# Side-chain replacements in a minibinder against a diguanylate cyclase

The target, a diguanylate cyclase sequence from Bacillaceae: MRLNNVRSFDEALNRAIQDAATDENKPLSLLVIDIDHFKKVNDTYGHAAGDIVLKQFGKTLRSATRLNDVVSRNGGEEFTILLGDCSNKEAIEIGERVRAIIEENSFMITKDISIHITASIGASTFPETVPSPSQLYQEADEALYQAKRSGRNRIYSNEQTVKVY

The starting binder, 66 residues long: MREYTPEEMLARARELAAGEPPGVRGRPLFILRLLVYSRPSELPTQREIEEALARARAIQRRRAEF

The predicted pose of the binder on its target:
Amino acid sequence: MRLNNVRSFDEALNRAIQDAATDENKPLSLLVIDIDHFKKVNDTYGHAAGDIVLKQFGKTLRSATRLNDVVSRNGGEEFTILLGDCSNKEAIEIGERVRAIIEENSFMITKDISIHITASIGASTFPETVPSPSQLYQEADEALYQAKRSGRNRIYSNEQTVKVY
Amino acid sequence: MREYTPEEMLARARELAAGEPPGVRGRPLFILRLLVYSRPSELPTQREIEEALARARAIQRRRAEF
Repeated sequence: MRLNNVRSFDEALNRAIQDAATDENKPLSLLVIDIDHFKKVNDTYGHAAGDIVLKQFGKTLRSATRLNDVVSRNGGEEFTILLGDCSNKEAIEIGERVRAIIEENSFMITKDISIHITASIGASTFPETVPSPSQLYQEADEALYQAKRSGRNRIYSNEQTVKVY
Repeated sequence: MREYTPEEMLARARELAAGEPPGVRGRPLFILRLLVYSRPSELPTQREIEEALARARAIQRRRAEF
């Protein structure tokens, strides 16, 4: 079981943040993941089919992540993956692997119908792309927005550099 | 100023989020968890809680446009 022996979600989140805050060699990354065109799935196949897709999507994410990675669903068709001890480069690599698995997967919505979906992903990393863990979600959401505007079915990470003159 | 535990702050956030539509509820809690655990000696202010709710609503609206 991927979460076997796992502390509560809050304990895992707190520990990951504290590790990153006290050890600059243990960056903390966040992926924010959204199912592309999910409304169209509901409109075409009904809400029951959409619920099946959401369950299979979550199961696929959990199967594609490490034991200590924390997968959660924040609402609707949005999922997050918290990646402890994970640089921005590593988060992008993991996110691209997740994206590819979703793209290749066949989602069974009935015994006779399967569909293919894609996901867009935004990534952020403390301290590499944000100055505080409290900004991880906002930055990953902004990166996700850019992924969607750039054509969906991709991962994006904002690299923001504050120049000090 | 009195100190609150992280559990007390998250309970307050859950109470405020309970009045929000289901599609929004998880986002303010996640944002507040990040805030609470990044500064364990400082409670989120009422303004910060309200900003988390507003952020979650803005994200919901933006997502509905796509």

The binder's second helix lay across a largely hydrophobic target surface formed by Phe9, Leu13, Leu30 and Tyr137. Its third helix and tail reached an acidic cluster on the target (Asp34, Glu78 and Asp141) and the nearby Tyr145. All structures and binding outcomes here came from computational prediction, with nothing measured in an assay.

Each variant was built on the best design so far, called the parent, and compared with it.

## Alanine 52 to valine, glutamate 65 to alanine

Changing alanine 52 to valine and glutamate 65 to alanine was predicted to improve binding. Both sat in the binder's third helix, and neither had a steady target contact before or after. An effect on the binder's own fold was possible, but the contacts offered no explanation. This variant became the parent.

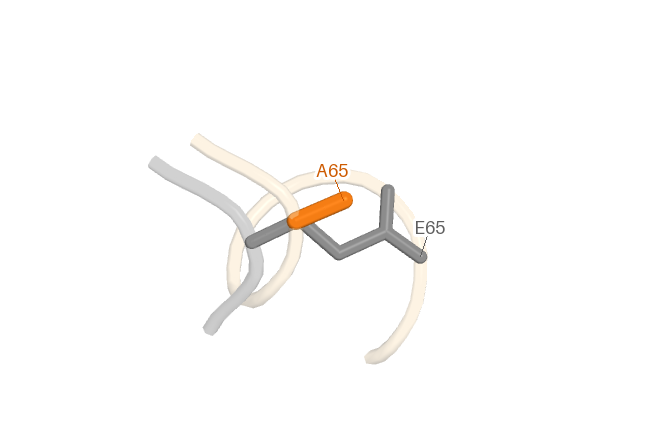
Glutamate 65 to alanine, with no target residue near enough to draw; close-ups show the old side chain gray, the new one orange and target residues blue. These views use one predicted model apiece and draw its polar contacts as dashes; some don't hold up in repeat predictions, and the text doesn't count them.

## Isoleucine 59 to phenylalanine

With isoleucine 59 changed to phenylalanine, the binder ranked below the parent in predicted binding. Both side chains rested against the target's Tyr137 and Asp141 from the third helix. The ring found no new partner, so its bulk may simply have fitted less well. Ile59 stayed.

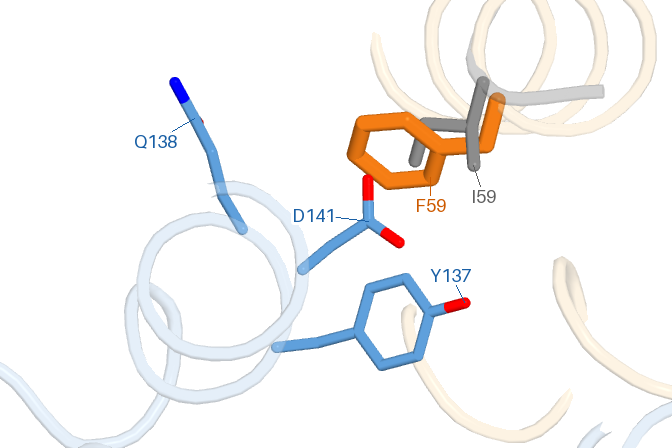
Isoleucine 59 to phenylalanine, beside target Tyr137, Gln138 and Asp141.

## Serine 41 to aspartate, isoleucine 49 to alanine

With serine 41 changed to aspartate and isoleucine 49 to alanine, modelled binding was enhanced. Neither the loop position 41 nor the third-helix position 49 touched the target steadily. Elsewhere, binder Leu10 and Leu35 gained contacts with target Asp10 and Ser134, respectively, while binder Leu34 left target Tyr137, suggesting a small shift in seating. Both replacements entered the parent.

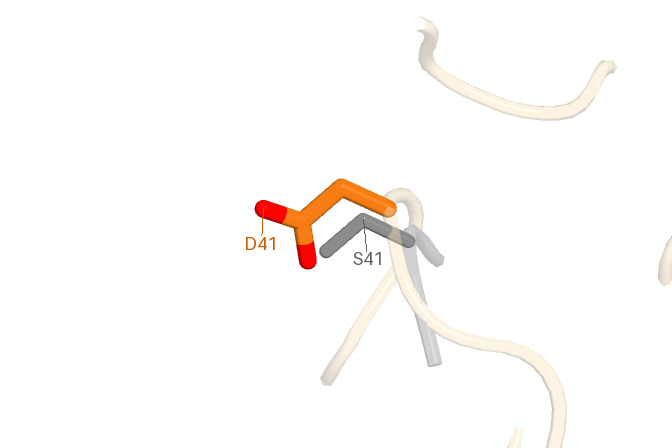
Serine 41 to aspartate, with no target residue within drawing range.

## Glutamate 7 to alanine, tyrosine 37 to lysine

Once glutamate 7 became alanine and tyrosine 37 lysine, predicted affinity was far lower. Position 7, in the first helix, had no steady contact either way. Tyr37, in the second, had covered the target's Asp10, Leu13, Asn14 and Ile17, with hydrogen bonds to Asp10 and, through the backbone, Gln18. Lysine held only Asn14. Losing the broad ring seemed the likelier cause, and the pair was dropped.

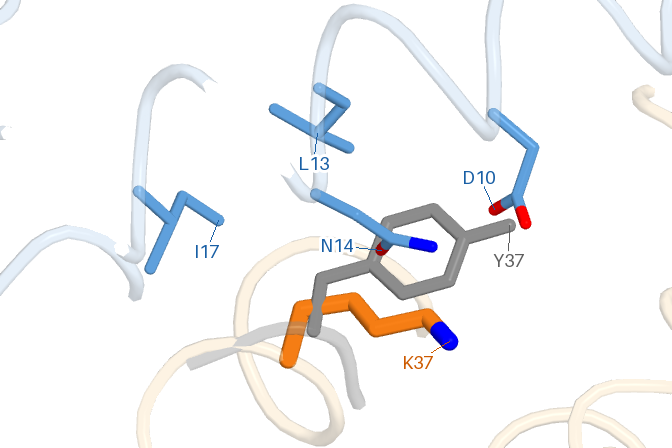
Tyrosine 37 to lysine, with target Asp10, Leu13, Asn14 and Ile17.

## Phenylalanine 30 to threonine, arginine 55 to glutamate

Changing phenylalanine 30 to threonine and arginine 55 to glutamate was predicted to impair binding severely. Phe30, in the second helix, had nestled among the target's Leu30, Asn74, Thr80 and Tyr137. Threonine offered just a hydrogen bond to Asn74, plausibly leaving that space underfilled. In the third helix, Glu55 only grazed target Gln138, which arginine had hydrogen-bonded. Neither was kept.

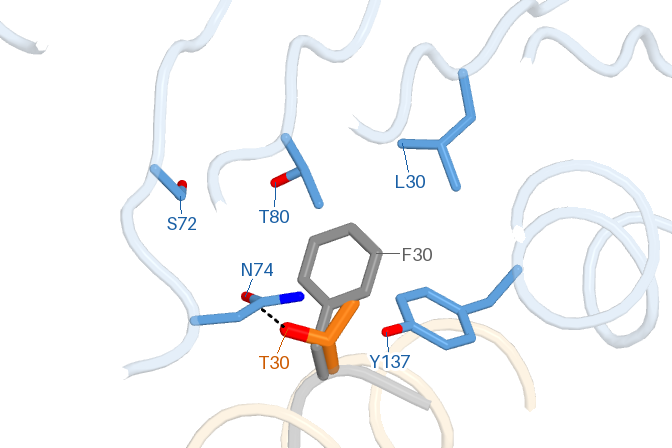
Phenylalanine 30 to threonine, among target Leu30, Asn74, Thr80 and Tyr137.

## Arginine 27 to asparagine, isoleucine 59 to valine

With arginine 27 changed to asparagine and isoleucine 59 to valine, the binder ranked far below the parent in computed binding. The model could not place it reliably, so there were no new contacts to read. Arg27, in the second helix, had formed a salt bridge to target Glu78 and a hydrogen bond to target Tyr137. Asparagine lacks its reach and charge, though the smaller Val59 may also have contributed. The parent stood.

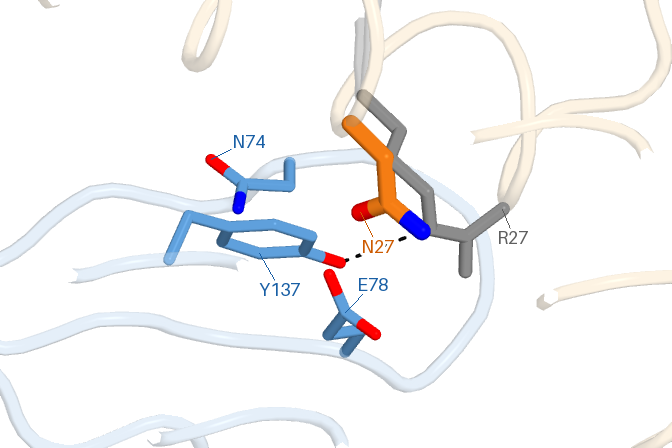
Arginine 27 to asparagine, near target Asn74, Glu78 and Tyr137.

## Arginine 55 to aspartate, phenylalanine 66 to tryptophan

With arginine 55 changed to aspartate and phenylalanine 66 to tryptophan, modelled binding was maintained. Asp55 gave up the hydrogen bond to target Gln138. At the binder's tail, tryptophan kept the target's Tyr145 and Lys148 and traded Arg149 for Asp34 and Leu144. Either both replacements were tolerated or they offset each other. The parent was retained.

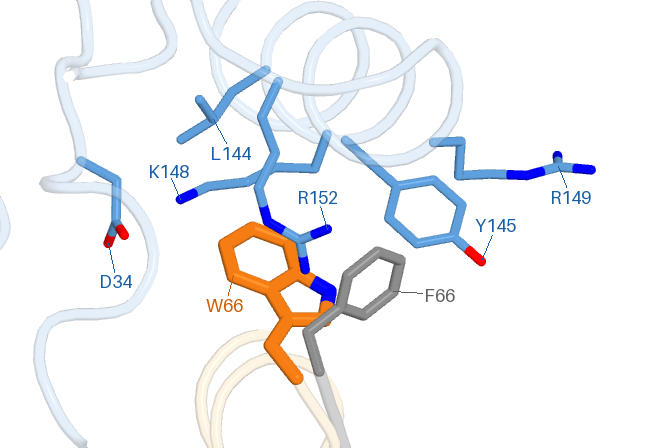
Phenylalanine 66 to tryptophan, with target Asp34, Leu144, Tyr145, Lys148 and Arg149.

## Proline 28 to phenylalanine

Once proline 28 became phenylalanine, predicted affinity was higher. Neither residue contacted the target steadily, but removing a proline may have steadied the second helix. Binder Arg27 and Arg33 gained packing against target Glu78 and Asp10, respectively. Binder Leu10 and Tyr37 lost some contacts, including Tyr37's hydrogen bond to target Asp10. This variant became the parent.

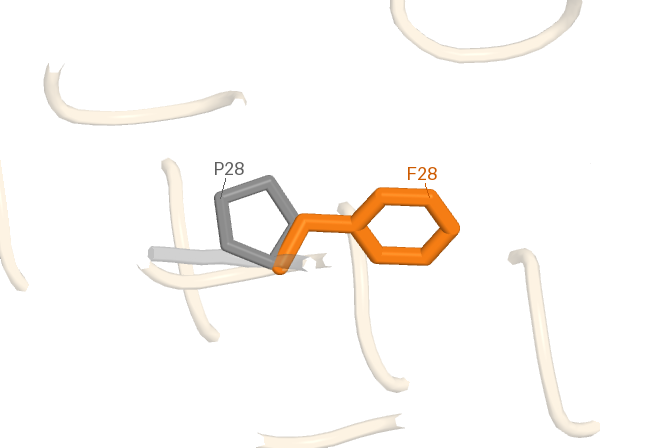
Proline 28 to phenylalanine, with no target residue close enough to show.

## Arginine 27 to histidine, arginine 55 to serine

Changing arginine 27 to histidine and arginine 55 to serine was predicted to impair binding severely. His27 hydrogen-bonded to the target's Glu78 and Tyr137 but formed no salt bridge, and binder Arg63 lost its bridge to target Asp34. Arg55 had only brushed target Gln138 in this parent, which pointed to the lost length and charge at 27 as the larger cost. Both were discarded.

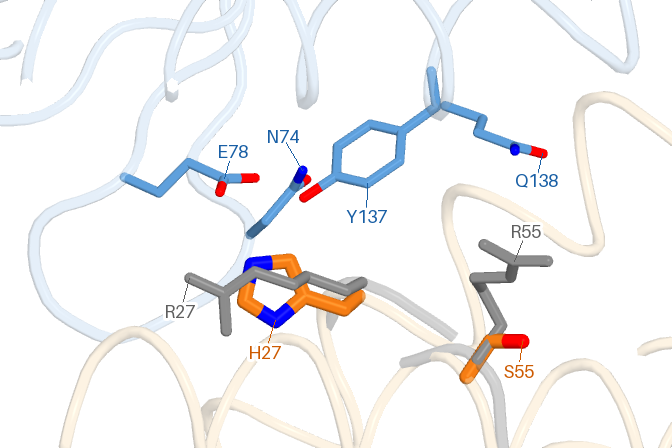
Arginine 27 to histidine and arginine 55 to serine, with target Glu78, Tyr137 and Gln138.

## Phenylalanine 30 to tryptophan, tyrosine 37 to threonine

With phenylalanine 30 changed to tryptophan and tyrosine 37 to threonine, the binder ranked far below the parent in predicted binding. Trp30 touched the same target residues as phenylalanine, but binder Ile59 came off target Tyr137. Thr37 reached target Ile17 while losing Asp10 and Gln18. Crowding at 30 or the missing ring at 37 could each have been responsible. Neither was kept.

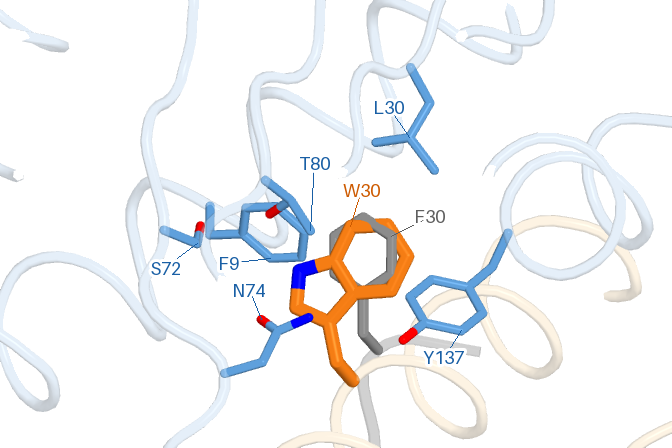
Phenylalanine 30 to tryptophan, among target Phe9, Leu30, Asn74, Thr80 and Tyr137.

## Isoleucine 31 to lysine, arginine 63 to asparagine

With isoleucine 31 changed to lysine and arginine 63 to asparagine, modelled binding was reduced. In the second helix, Lys31 swapped hydrophobic contact with target Tyr137 for a hydrogen bond to Gln138, and binder Ile59 also left Tyr137. In the third, Asn63 lost arginine's salt bridges to the acidic cluster and merely skimmed target Lys148. Either loss could have mattered, and the pair was dropped.

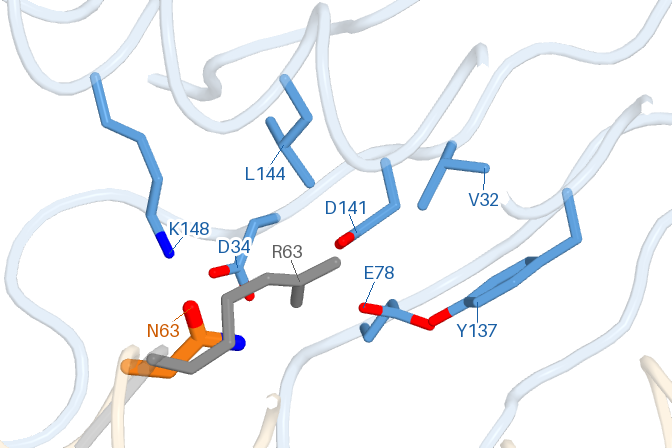
Arginine 63 to asparagine, near target Asp34, Glu78, Asp141 and Lys148.

## Leucine 34 to isoleucine

Once leucine 34 became isoleucine, predicted affinity was lower. Leucine had rested on target Tyr137 from the second helix, whereas isoleucine made only glancing contact with the target's Ile17, Pro133 and Ser134. Binder Leu35 also lost target Ser134. The two side chains are isomers, so branching nearer the backbone apparently spoiled the fit. Leu34 stayed.

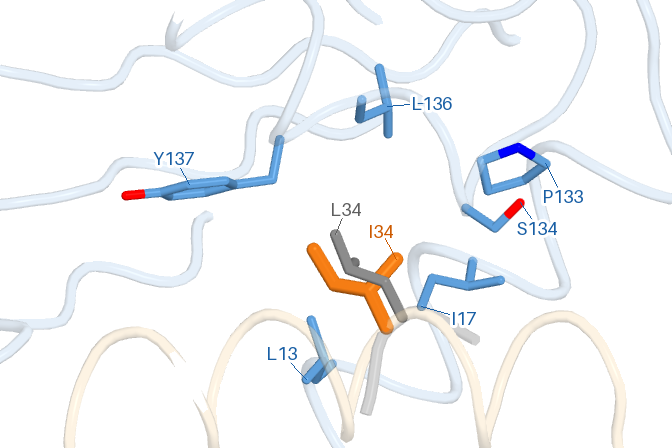
Leucine 34 to isoleucine, with target Ile17, Pro133, Ser134 and Tyr137.

## Leucine 10 to serine, phenylalanine 66 to alanine

Changing leucine 10 to serine and phenylalanine 66 to alanine was predicted to impair binding severely. Phe66 had lain against the target's Tyr145, Lys148 and Arg149, while alanine just brushed Arg152. Position 10 had no steady target contact in either design, though serine might have loosened the first helix's packing within the binder. The parent stood.

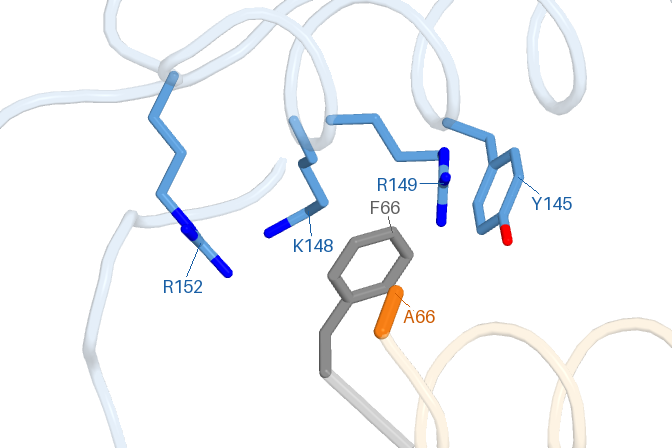
Phenylalanine 66 to alanine, beside target Tyr145, Lys148, Arg149 and Arg152.

## Arginine 63 to histidine

With arginine 63 changed to histidine, the binder ranked alongside the parent in computed binding. The salt bridges to the target's Asp34, Glu78 and Asp141 disappeared, but histidine hydrogen-bonded to Asp141 and Lys148 and leaned on Leu144 and Lys148. Those contacts seemed to compensate, suggesting that a full positive charge was optional here. With no gain, Arg63 stayed.

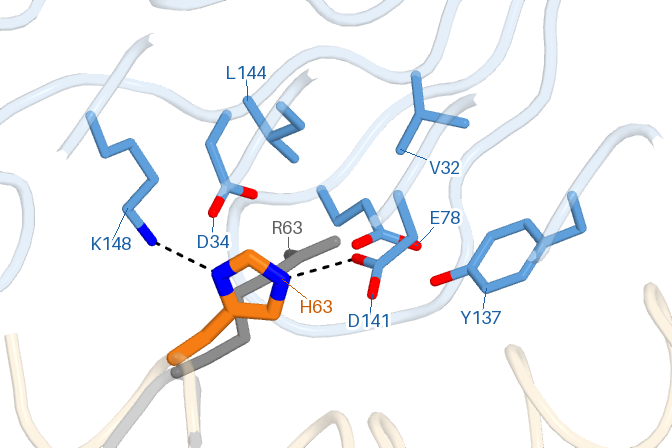
Arginine 63 to histidine, with target Asp34, Glu78, Asp141, Leu144 and Lys148.

## Leucine 10 to tyrosine, leucine 34 to tyrosine

With leucine 10 and leucine 34 both changed to tyrosine, modelled binding was much reduced. Tyr10 made no steady target contact. Tyr34 left the target's Tyr137 for its Leu13, Leu30 and Leu136, while binder Arg27, Arg33 and Tyr37 each lost a contact. The larger ring may have displaced the second helix, although Tyr10 could have shared the blame. Both were discarded.

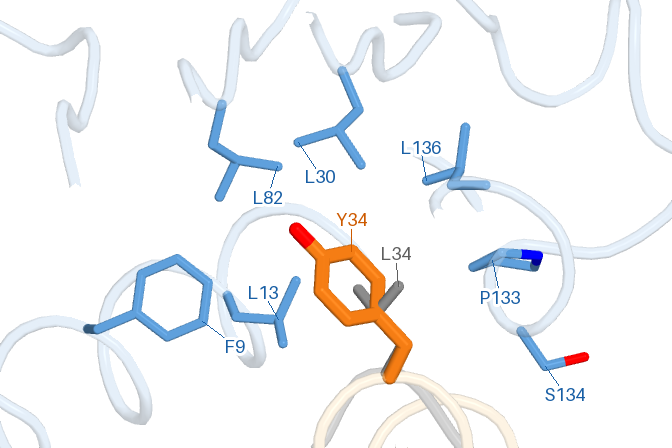
Leucine 34 to tyrosine, among target Leu13, Leu30 and Leu136.

## Leucine 34 to methionine, phenylalanine 66 to arginine

Once leucine 34 became methionine and phenylalanine 66 arginine, predicted affinity was lower. Met34 moved off the target's Tyr137 toward its Leu13, Ile17 and Leu136. Arg66 found no steady partner, perhaps because the target's Lys148 and Arg149 repelled a like charge where they had accommodated a ring. Neither was kept.

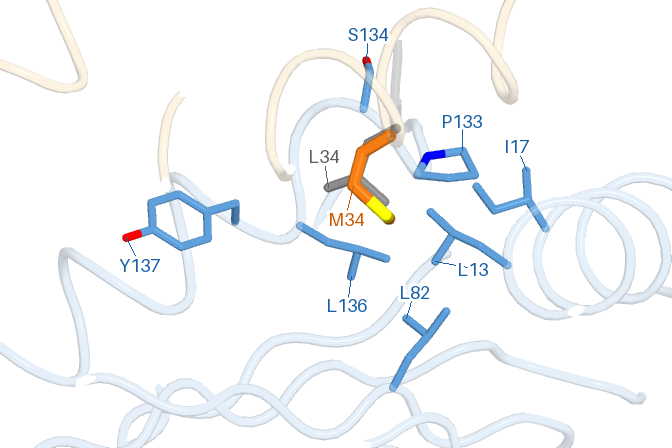
Leucine 34 to methionine, with target Leu13, Ile17, Leu136 and Tyr137.

## Serine 38 to proline

Changing serine 38 to proline was predicted to impair binding. Proline kept serine's contact with target Pro133 and added Ile17, so the contacts did not explain the decline. It lacks a backbone amide hydrogen and may have distorted this end of the second helix. Ser38 stayed.

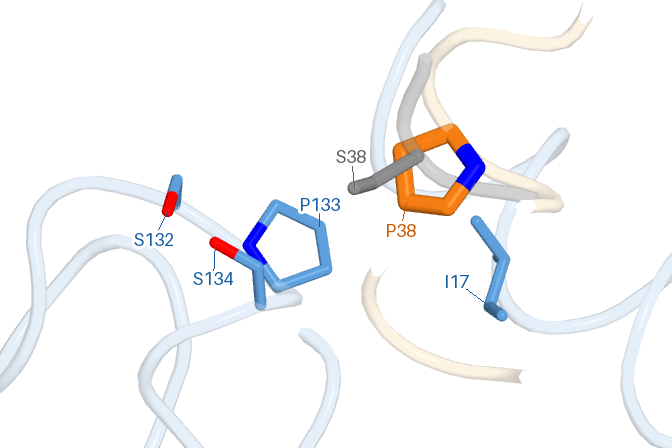
Serine 38 to proline, near target Ile17 and Pro133.

## Leucine 34 to methionine, isoleucine 59 to tyrosine

With leucine 34 changed to methionine and isoleucine 59 to tyrosine, the binder ranked below the parent in predicted binding. Met34 again left target Tyr137, touching the target's Leu13, Ile17, Pro133 and Leu136 instead. Tyr59, like phenylalanine earlier, added bulk against target Tyr137 and Asp141 without finding new partners. Either could have been the poorer fit, and both were dropped.

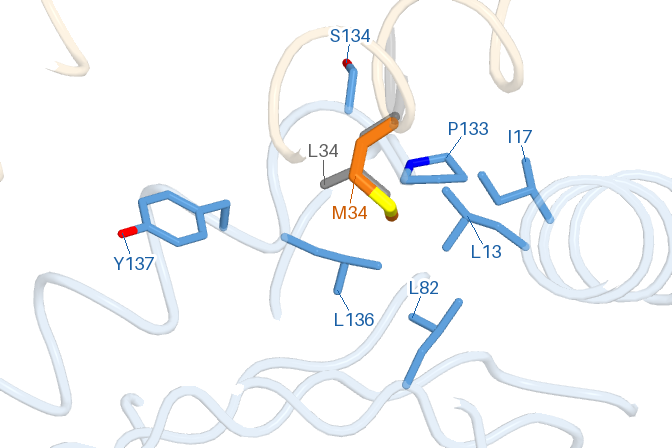
Leucine 34 to methionine, beside target Leu13, Ile17, Pro133 and Leu136.

## Phenylalanine 30 to methionine, phenylalanine 66 to arginine

With phenylalanine 30 changed to methionine and phenylalanine 66 to arginine, modelled binding was reduced. Met30 kept the target's Phe9, Thr80 and Tyr137 but lost its Leu30 and Asn74, suggesting that a flexible chain filled the space less well. Arg66 again had no steady contact, and binder Arg63 came close to the like-charged target Lys148. The parent stood.

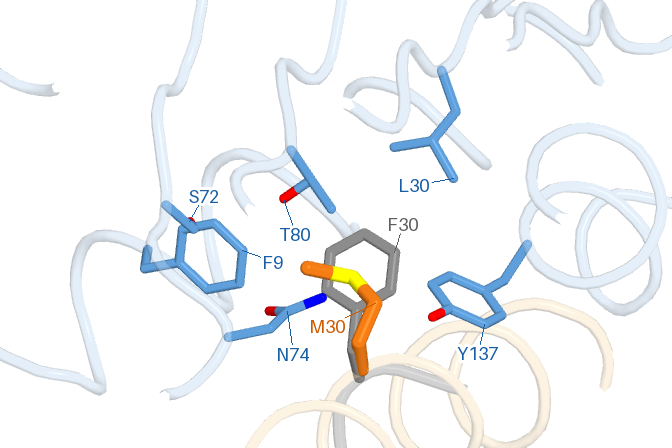
Phenylalanine 30 to methionine, among target Phe9, Leu30, Asn74, Thr80 and Tyr137.

## The resulting design

The best design was the variant that introduced proline 28 to phenylalanine: MREYTPEEMLARARELAAGEPPGVRGRFLFILRLLVYSRPDELPTQREAEEVLARARAIQRRRAAF

It also carried Asp41, Ala49, Val52 and Ala65. It was predicted to bind far better than the starting design, with a confidently modelled interface, although none of its five replacements steadily touched the target.

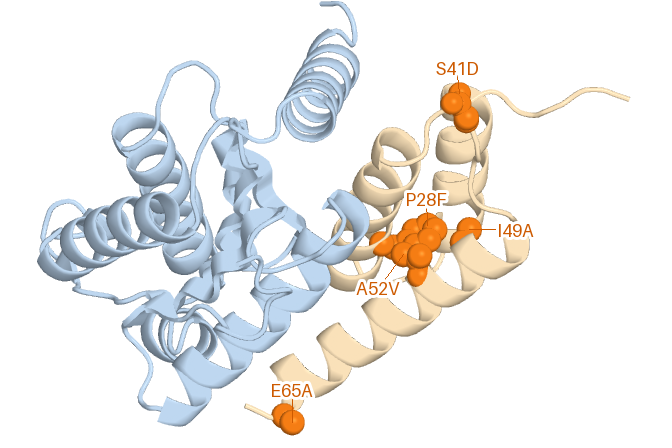
The final complex, with the target pale blue, the binder pale orange and side chains that differ from the start as orange spheres.

## What this target wants from a binder

The predictions favored hydrophobic side chains of the right shape around target Tyr137: binder Phe30, Ile31, Leu34 and Ile59. They also favored the long, positive Arg27 reaching target Glu78, the Tyr37 ring over target Leu13 and Asn14, and an aromatic residue at 66 against target Tyr145 and Lys148. Position 63 accepted arginine or histidine, and 55 appeared less demanding. Binder Arg33 and Arg62 formed salt bridges to target Asp10 and Asp141, respectively, but were never varied.

Single replacements argued against isoleucine at 34, phenylalanine at 59 and proline at 38. Paired replacements, where blame was less certain, argued against shortening 27, removing the rings at 30, 37 or 66, or putting a positive charge at 31 or 66. Overall, the predictions favored preserving the contact residues and refining the positions that support them.